Tuning a minibinder against an archaeal CRM domain-containing protein

The target was a CRM domain-containing protein from an unclassified member of the Euryarchaeota.

Target sequence: MSKGVPKAISKMAKSPALEITLRIGKDGISEPFLSELVDQLKRRDLVKLKANKSISSNRKNRQQMFSEISERVGSTIVFQRGNVAVFWRTSLQ

Starting minibinder sequence: GPRAERTAREVYEIFRELPPETVLRLLRNMSPAMIPATVAVATRSGDLEMGRMVREQGEEVEAEKRARAAQ

Predicted structure:
Amino acid sequence: MSKGVPKAISKMAKSPALEITLRIGKDGISEPFLSELVDQLKRRDLVKLKANKSISSNRKNRQQMFSEISERVGSTIVFQRGNVAVFWRTSLQ
Amino acid sequence: GPRAERTAREVYEIFRELPPETVLRLLRNMSPAMIPATVAVATRSGDLEMGRMVREQGEEVEAEKRARAAQ
């Protein structure tokens, strides 16, 4: 589970100090959304995003959606609760 | 308040365990109120370099936001 995620990063991901900077609206996982997420990850180590209620009807759908985002951008999910997920910029080698 | 103070102390302790370049990137999506609170905690802890770094990066992030909004 913890695949080399530093303890400090895990703690920061859970912190209320981390601001939501990206939202998933009714267009879902669009190319503009993924492009913006990648751009934010280049500038930040953690990106906290929130799925709006219009597209996150149940837990299973939310988990599948966040997992798809993770795979498509190559970024690790380090915290998820409800409609919120935090992605960690990973140096893929 | 007491919760905000506790959060700022927690953030400061996290930042002490991270490389400076990582701290600078994390500051880009911290809530605005948390930046001065974290500066205050770092300063009271005698960690003047962290306090200065957090303050200056917070100013840079706000300047960057204004520049992007003006485009």
């Amino acid at each position: 589970m913890s695949k080399g995620v530093p303890k400090a990063i895990s703690k920061m991901a859970k912190s209320p100090a981390l601001e939501i900077t990206l939202r998933i609206g009714k267009d879902g996982i669009s190319e503009p959304f993924l492009s913006e997420l990648v751009d934010q990850l280049k500038r930040r180590d953690l990106v906290k995003l929130k799925a709006n209620k219009s597209i996150s009807s149940n837990r299973k759908n939310r988990q599948q959606m966040f997992s798809e985002i993770s795979e498509r951008v190559g970024s690790t999910i380090v915290f998820q609760r409800g409609n919120v997920a935090v992605f960690w910029r990973t140096s893929l080698q | 308040g007491p919760r905000a103070e506790r959060t700022a102390r927690e953030v400061y302790e996290i930042f002490r365990e991270l490389p400076p370049e990582t701290v600078l990137r994390l500051l880009r999506n911290m809530s605005p109120a948390m930046i001065p609170a974290t500066v205050a905690v770092a300063t009271r802890s005698g960690d003047l370099e962290m306090g200065r770094m957090v303050r200056e990066q917070g100013e840079e992030v706000e300047a960057e936001k204004r520049a992007r909004a003006a485009q």

All structures and binding outcomes here are computer predictions, not measurements.

Step 1 made the substitution R9E in the binder's first helix, and the design ranked about the same as the starting baseline. Neither the arginine nor the glutamate had a lasting contact with the target, which probably explains why a full charge reversal mattered so little. The starting design remained the baseline.

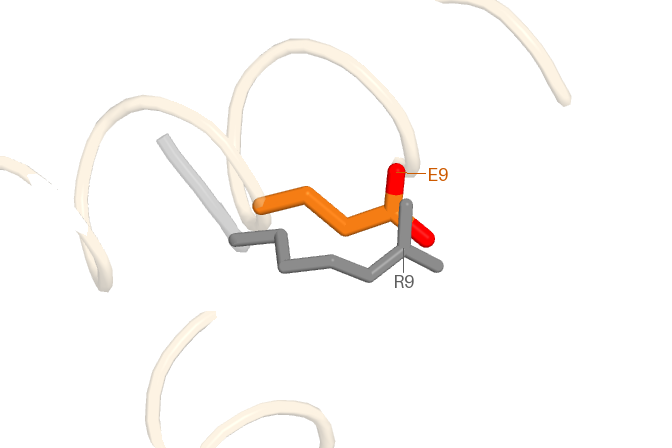
R9E, with no target residue near enough to draw; close-ups show the old side chain in gray, the new one in orange and target residues in blue. These views use one predicted model apiece and draw its polar contacts as dashes; only those that persist from model to model count as bonds in the text.

Step 2 tried L18R, in the loop after the binder's first helix, and predicted binding was far weaker. The leucine had rested against the target's A8 and I9, both nonpolar. With arginine, the binder could no longer be placed reliably on the target. A long, charged side chain is a poor match for such a surface, and likely disrupted a hydrophobic contact that the design depended on.

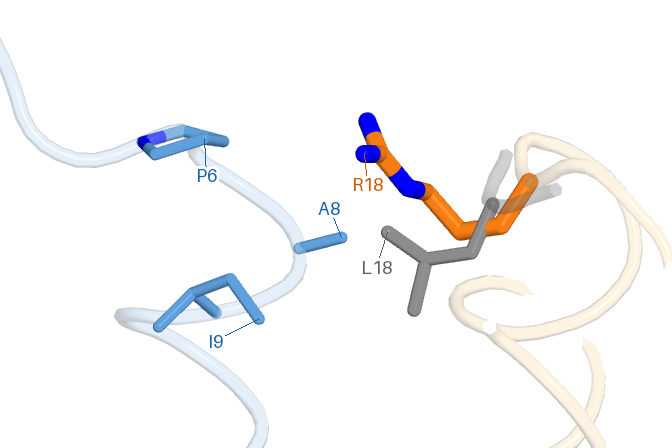
L18R beside the target's P6, A8 and I9.

In step 3, R25F in the binder's second helix ranked lower. The arginine had lain along the target's R43, R44 and D45 and formed a salt bridge with D45, though it also came near the like charge of the target's R89. The phenylalanine variant had no well-defined binding mode. An aromatic ring cannot pair with aspartate as arginine does, so the salt bridge was plausibly worth more than any repulsion it brought along.

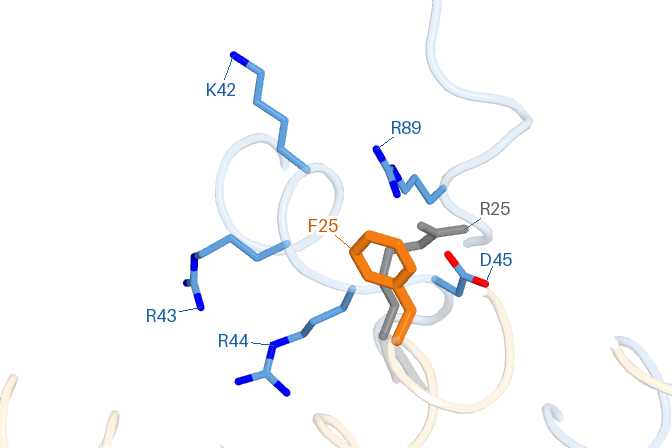
R25F among the target's K42, R43, R44, D45 and R89.

The substitution in step 4, N29Y in the loop after the binder's second helix, was expected to reduce affinity. The asparagine had touched the target's R44, hydrogen bonded to the backbone of its L46, and made a backbone-to-backbone hydrogen bond with its E19. With tyrosine, the placement of the binder became uncertain. The large ring may not have fitted where the two chains came so close.

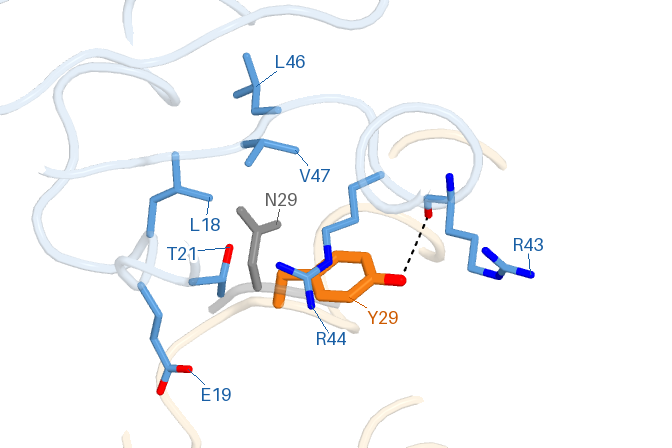
N29Y with nearby target residues, including E19, R44 and L46.

Step 5 introduced E17L in the binder's first helix, with no real change in rank. The glutamate had only grazed the target's A8, whereas leucine settled against it. Elsewhere, the binder's R28 lost its contact with the target's R44. Alanine offers little surface to bury, so the new hydrophobic contact may have been too small to matter. The baseline kept E17.

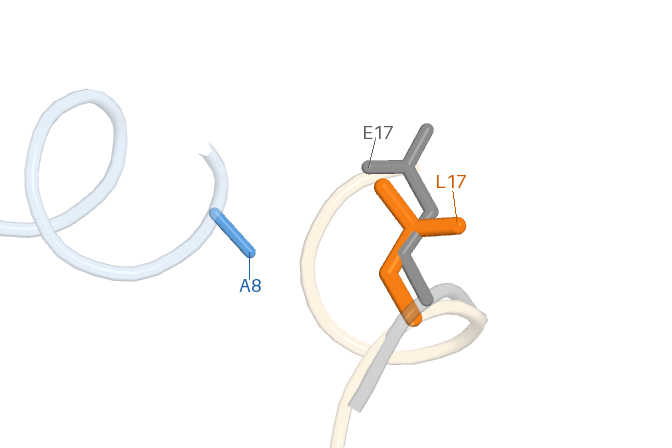
E17L next to the target's A8.

R68Q, in the binder's fourth helix, was step 6, and it left predicted binding essentially unchanged. Neither side chain engaged the target consistently. This position appeared to lie outside the working interface, where trading a charged residue for a neutral polar one had little consequence, and the substitution was not kept.

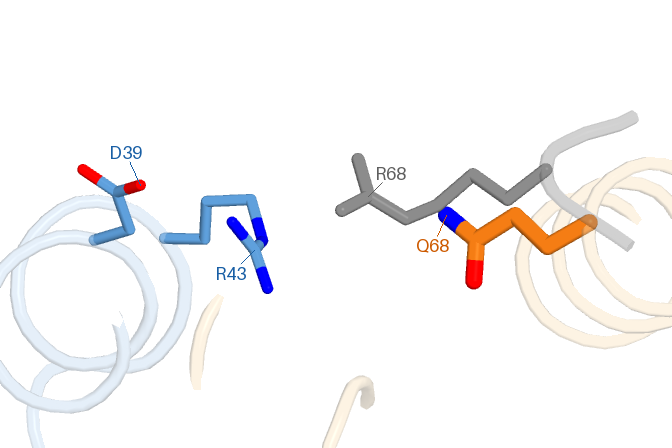
R68Q with the target's D39 and R43.

Step 7 made the substitution T7I in the binder's first helix, and the design ranked higher. Both threonine and isoleucine sat against the target's P16. Isoleucine keeps threonine's branched shape but has an ethyl group in place of the hydroxyl, which probably suited the nonpolar proline ring better. The gain came even though the binder's R25 eased away from the target's R44, and its R28 from the target's R43 and R44. The T7I design became the baseline.

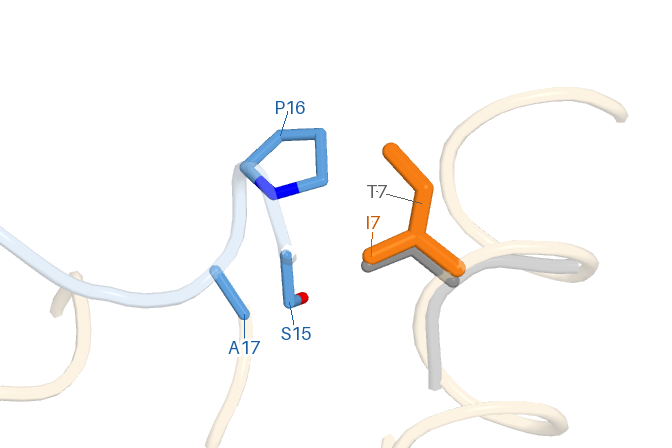
T7I beside the target's S15, P16 and A17.

Step 8 tried I14V, further along the same helix, and predicted binding was weaker than for the new baseline. The isoleucine had nestled among the target's A8, K11 and M12, and valine reached the same residues. Being one carbon smaller, it presumably filled the space between them less completely.

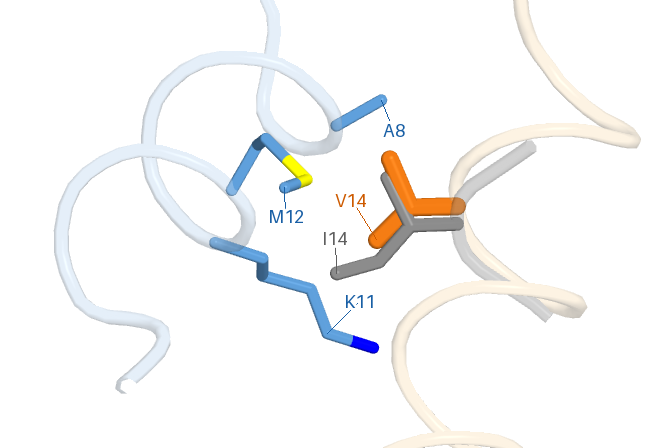
I14V against the target's A8, K11 and M12.

In step 9, I14L ranked far worse. Leucine also met the target's A8, K11 and M12, so the contacts alone did not explain the drop. Leucine and isoleucine have the same atoms, but leucine branches one carbon further from the backbone. Since valine, which branches as isoleucine does, had cost less, the site seemed sensitive to shape as well as hydrophobicity. I14 stayed.

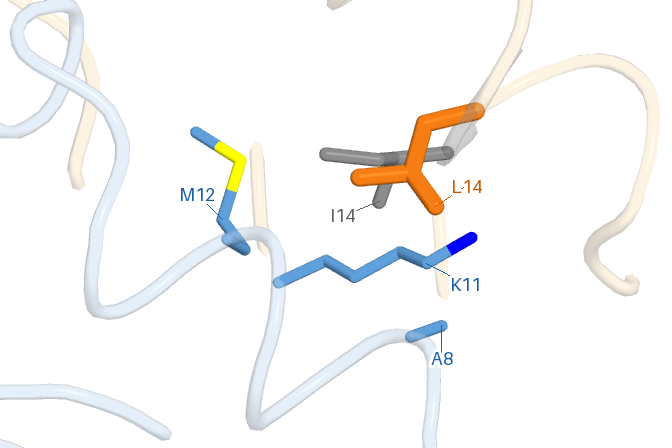
I14L against the target's A8, K11 and M12.

Step 10 introduced K65Y in the binder's fourth helix, and the design ranked lower. The lysine had made only glancing contact with the target's E19, and tyrosine had no persistent partner on the target. A loose attraction between lysine and glutamate may have been lost, although so faint a contact left the reason uncertain.

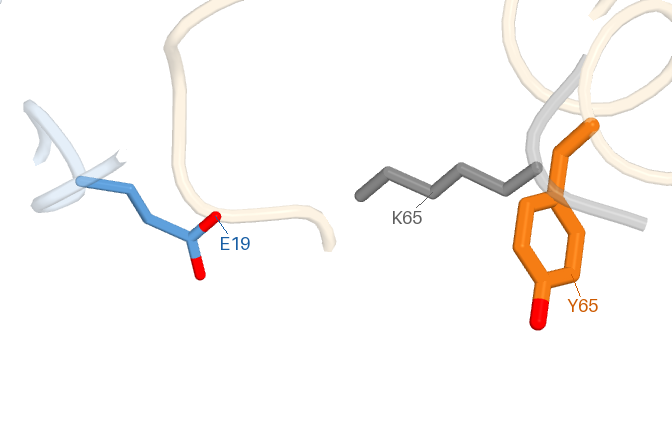
K65Y near the target's E19.

The substitution in step 11, V11G in the binder's first helix, was expected to reduce affinity sharply. The valine had only brushed the target's M12, S15 and A17, yet the glycine variant found no dependable position on the target. Glycine removes the side chain and tends to destabilize helices. Valine may therefore have mattered mostly by supporting the helix that presented the binder's I7 and I14.

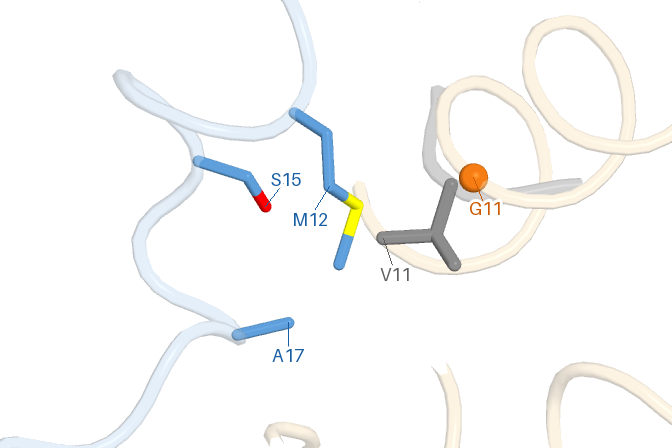
V11G near the target's M12, S15 and A17.

Step 12 made the substitution R28E in the binder's second helix, and predicted binding was far stronger. In the baseline, the arginine had lightly touched the target's R43 and R44, while the glutamate just reached R43. No new salt bridge appeared. The likeliest explanation was electrostatic: a positive charge facing a positive patch had become a negative one, and charges can act on each other without close contact. The design carrying T7I and R28E became the baseline.

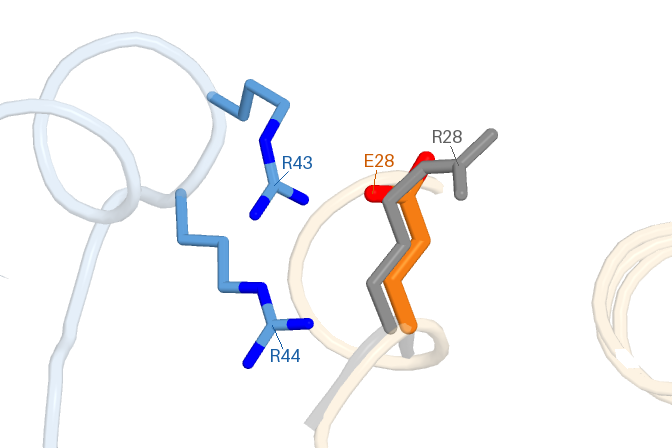
R28E facing the target's R43 and R44.

Step 13 tried I14R, which ranked far below that baseline. Where isoleucine had fitted against the target's A8, K11 and M12, arginine left the complex without a convincing arrangement. It would have put a long, positive side chain on a largely nonpolar spot beside a target lysine. That mismatch agreed with the valine and leucine results, which had already suggested a demanding site.

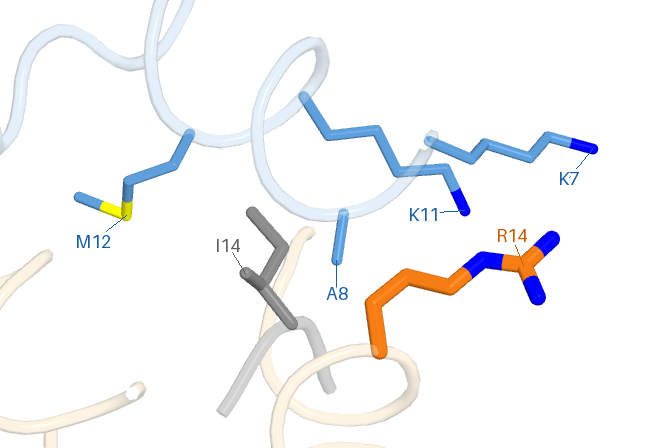
I14R, laid onto the earlier design's pose, with the target's K7, A8, K11 and M12.

In step 14, M34N in the binder's third helix made no appreciable difference to predicted binding. Methionine had leaned on the target's A17, and the shorter, polar asparagine did too. This contact apparently did not require a large hydrophobic side chain. With nothing gained, the baseline retained M34.

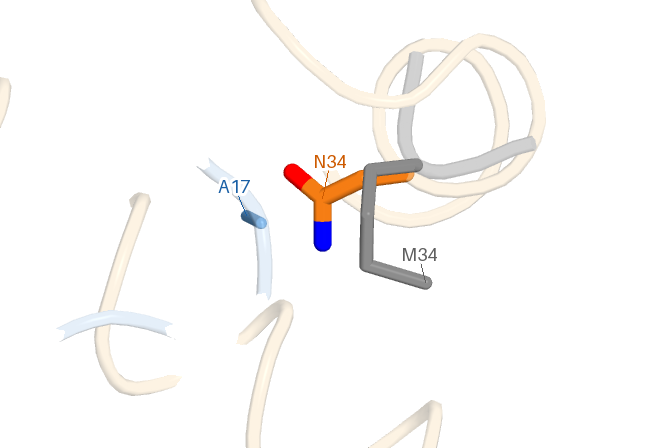
M34N beside the target's A17.

Step 15 introduced N29G, and the design ranked level with the baseline. Glycine gave up the contact with the target's R44 and the hydrogen bond to its L46, but kept the backbone hydrogen bond with its E19. Meanwhile, the binder's R25 came to rest against the target's R43 and R44, perhaps compensating. Taken with N29Y, this suggested that the position could spare its side chain more easily than accept a bulky one. N29 was retained.

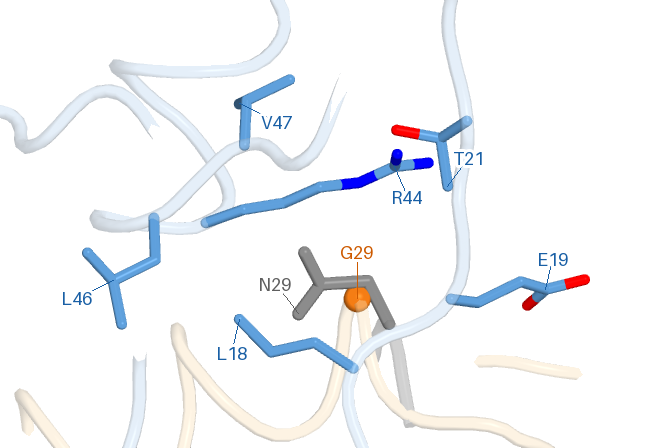
N29G with nearby target residues, including E19, R44 and L46.

S31N, in the same binder loop, was step 16, and its rank was about unchanged. Serine and asparagine each formed a backbone-to-backbone hydrogen bond with the target's A17. Because that bond used no side-chain atoms, one small polar residue could apparently stand in for another. The baseline stayed as it was.

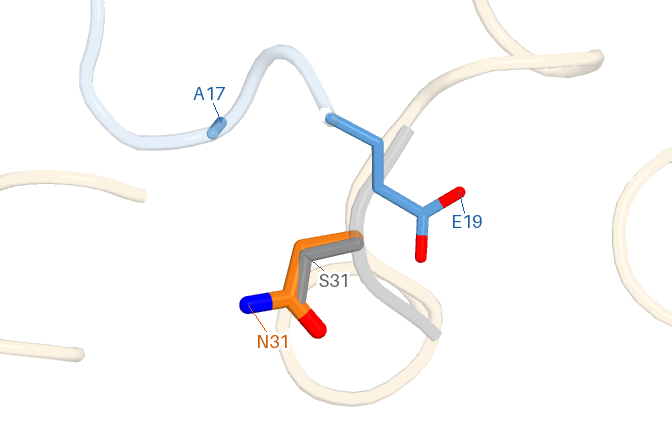
S31N beside the target's A17 and E19.

Step 17 made the substitution M30F, also in that loop, and the design ranked much lower. Methionine had lain against the target's M12 and A17. Phenylalanine kept both contacts and reached the target's L18 as well, so no lost partner accounted for the result. A flexible methionine can mold itself to a tight space, whereas the rigid ring may have crowded it and strained the neighboring backbone hydrogen bonds.

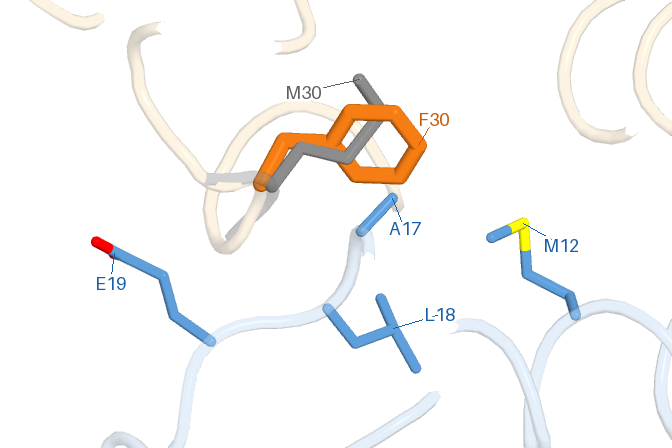
M30F among the target's M12, A17, L18 and E19.

Step 18 tried S31F, and predicted binding was weaker. Phenylalanine preserved the backbone hydrogen bond with the target's A17 and added contacts with its A17, L18 and E19, while the binder's N29 gained a hydrogen bond to the target's R44. These additions offered no clear reason for the decline. Given that asparagine had been tolerated here, the ring may have been too bulky, or too nonpolar beside the target's glutamate.

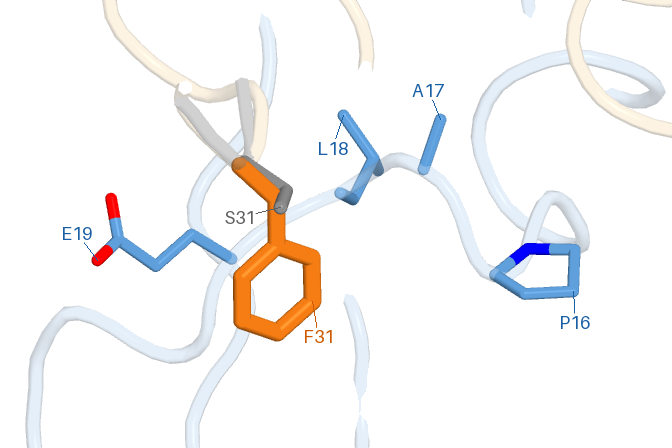
S31F alongside the target's P16, A17, L18 and E19.

In step 19, I7Y ranked worse than the baseline. Tyrosine contacted the target's P16 as isoleucine had, and the binder's S31 gained a contact with the target's A17. Aromatic rings often pair well with proline, but isoleucine had now outranked both threonine and tyrosine here. The position seemed to prefer a moderately sized, fully nonpolar side chain.

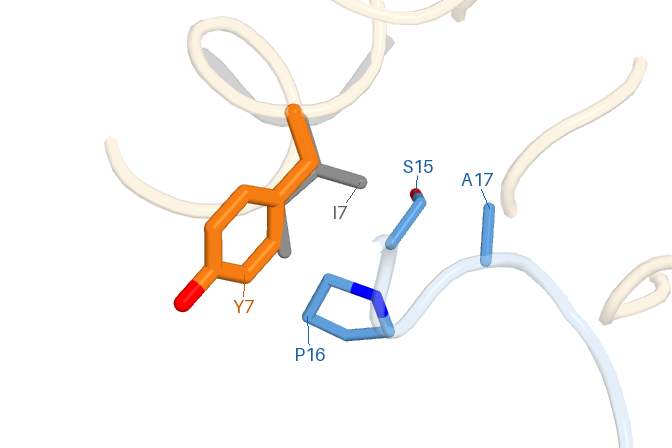
I7Y beside the target's S15, P16 and A17.

The best design overall was the baseline from step 12, carrying T7I and R28E. It ranked far higher than the starting design, and its interface was predicted with confidence.

Final minibinder sequence: GPRAERIAREVYEIFRELPPETVLRLLENMSPAMIPATVAVATRSGDLEMGRMVREQGEEVEAEKRARAAQ

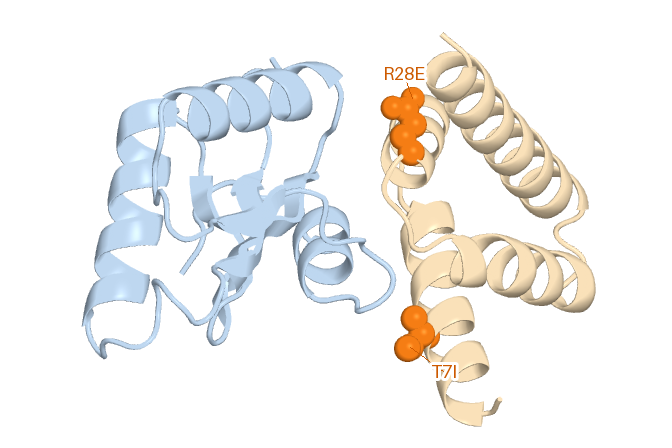
The whole final complex, with the target in pale blue, the binder in pale orange and the side chains that differ from the start as orange spheres.

For this target, the predictions favored well-fitted aliphatic side chains over the surface running from its A8 to its A17. On the binder, that meant isoleucine at position 7 against the target's P16, isoleucine at 14 against its A8, K11 and M12, leucine at 18 against its A8 and I9, and methionine at 30 against its M12 and A17. The binder's V11 was worth keeping despite its light contacts. Its L26 also met the target's M12 and L46, but was never varied.

At the target's charged patch, the predictions favored arginine at binder position 25, paired with the target's D45, and glutamate at 28, facing the target's R43. Binder positions 29 and 31 made backbone hydrogen bonds to the target's E19 and A17 and suited small side chains. Lysine was preferred to tyrosine at binder position 65, while positions 9, 17, 34 and 68 tolerated the substitutions tried.

The predictions argued against arginine at binder positions 14, 18 and 28, glycine at 11, and even conservative swaps at 14. They also disfavored aromatic rings at 7, 25, 29, 30 and 31, including those that added contacts. Matching the shape and charge of this target's surface appeared to count for more than touching more of it.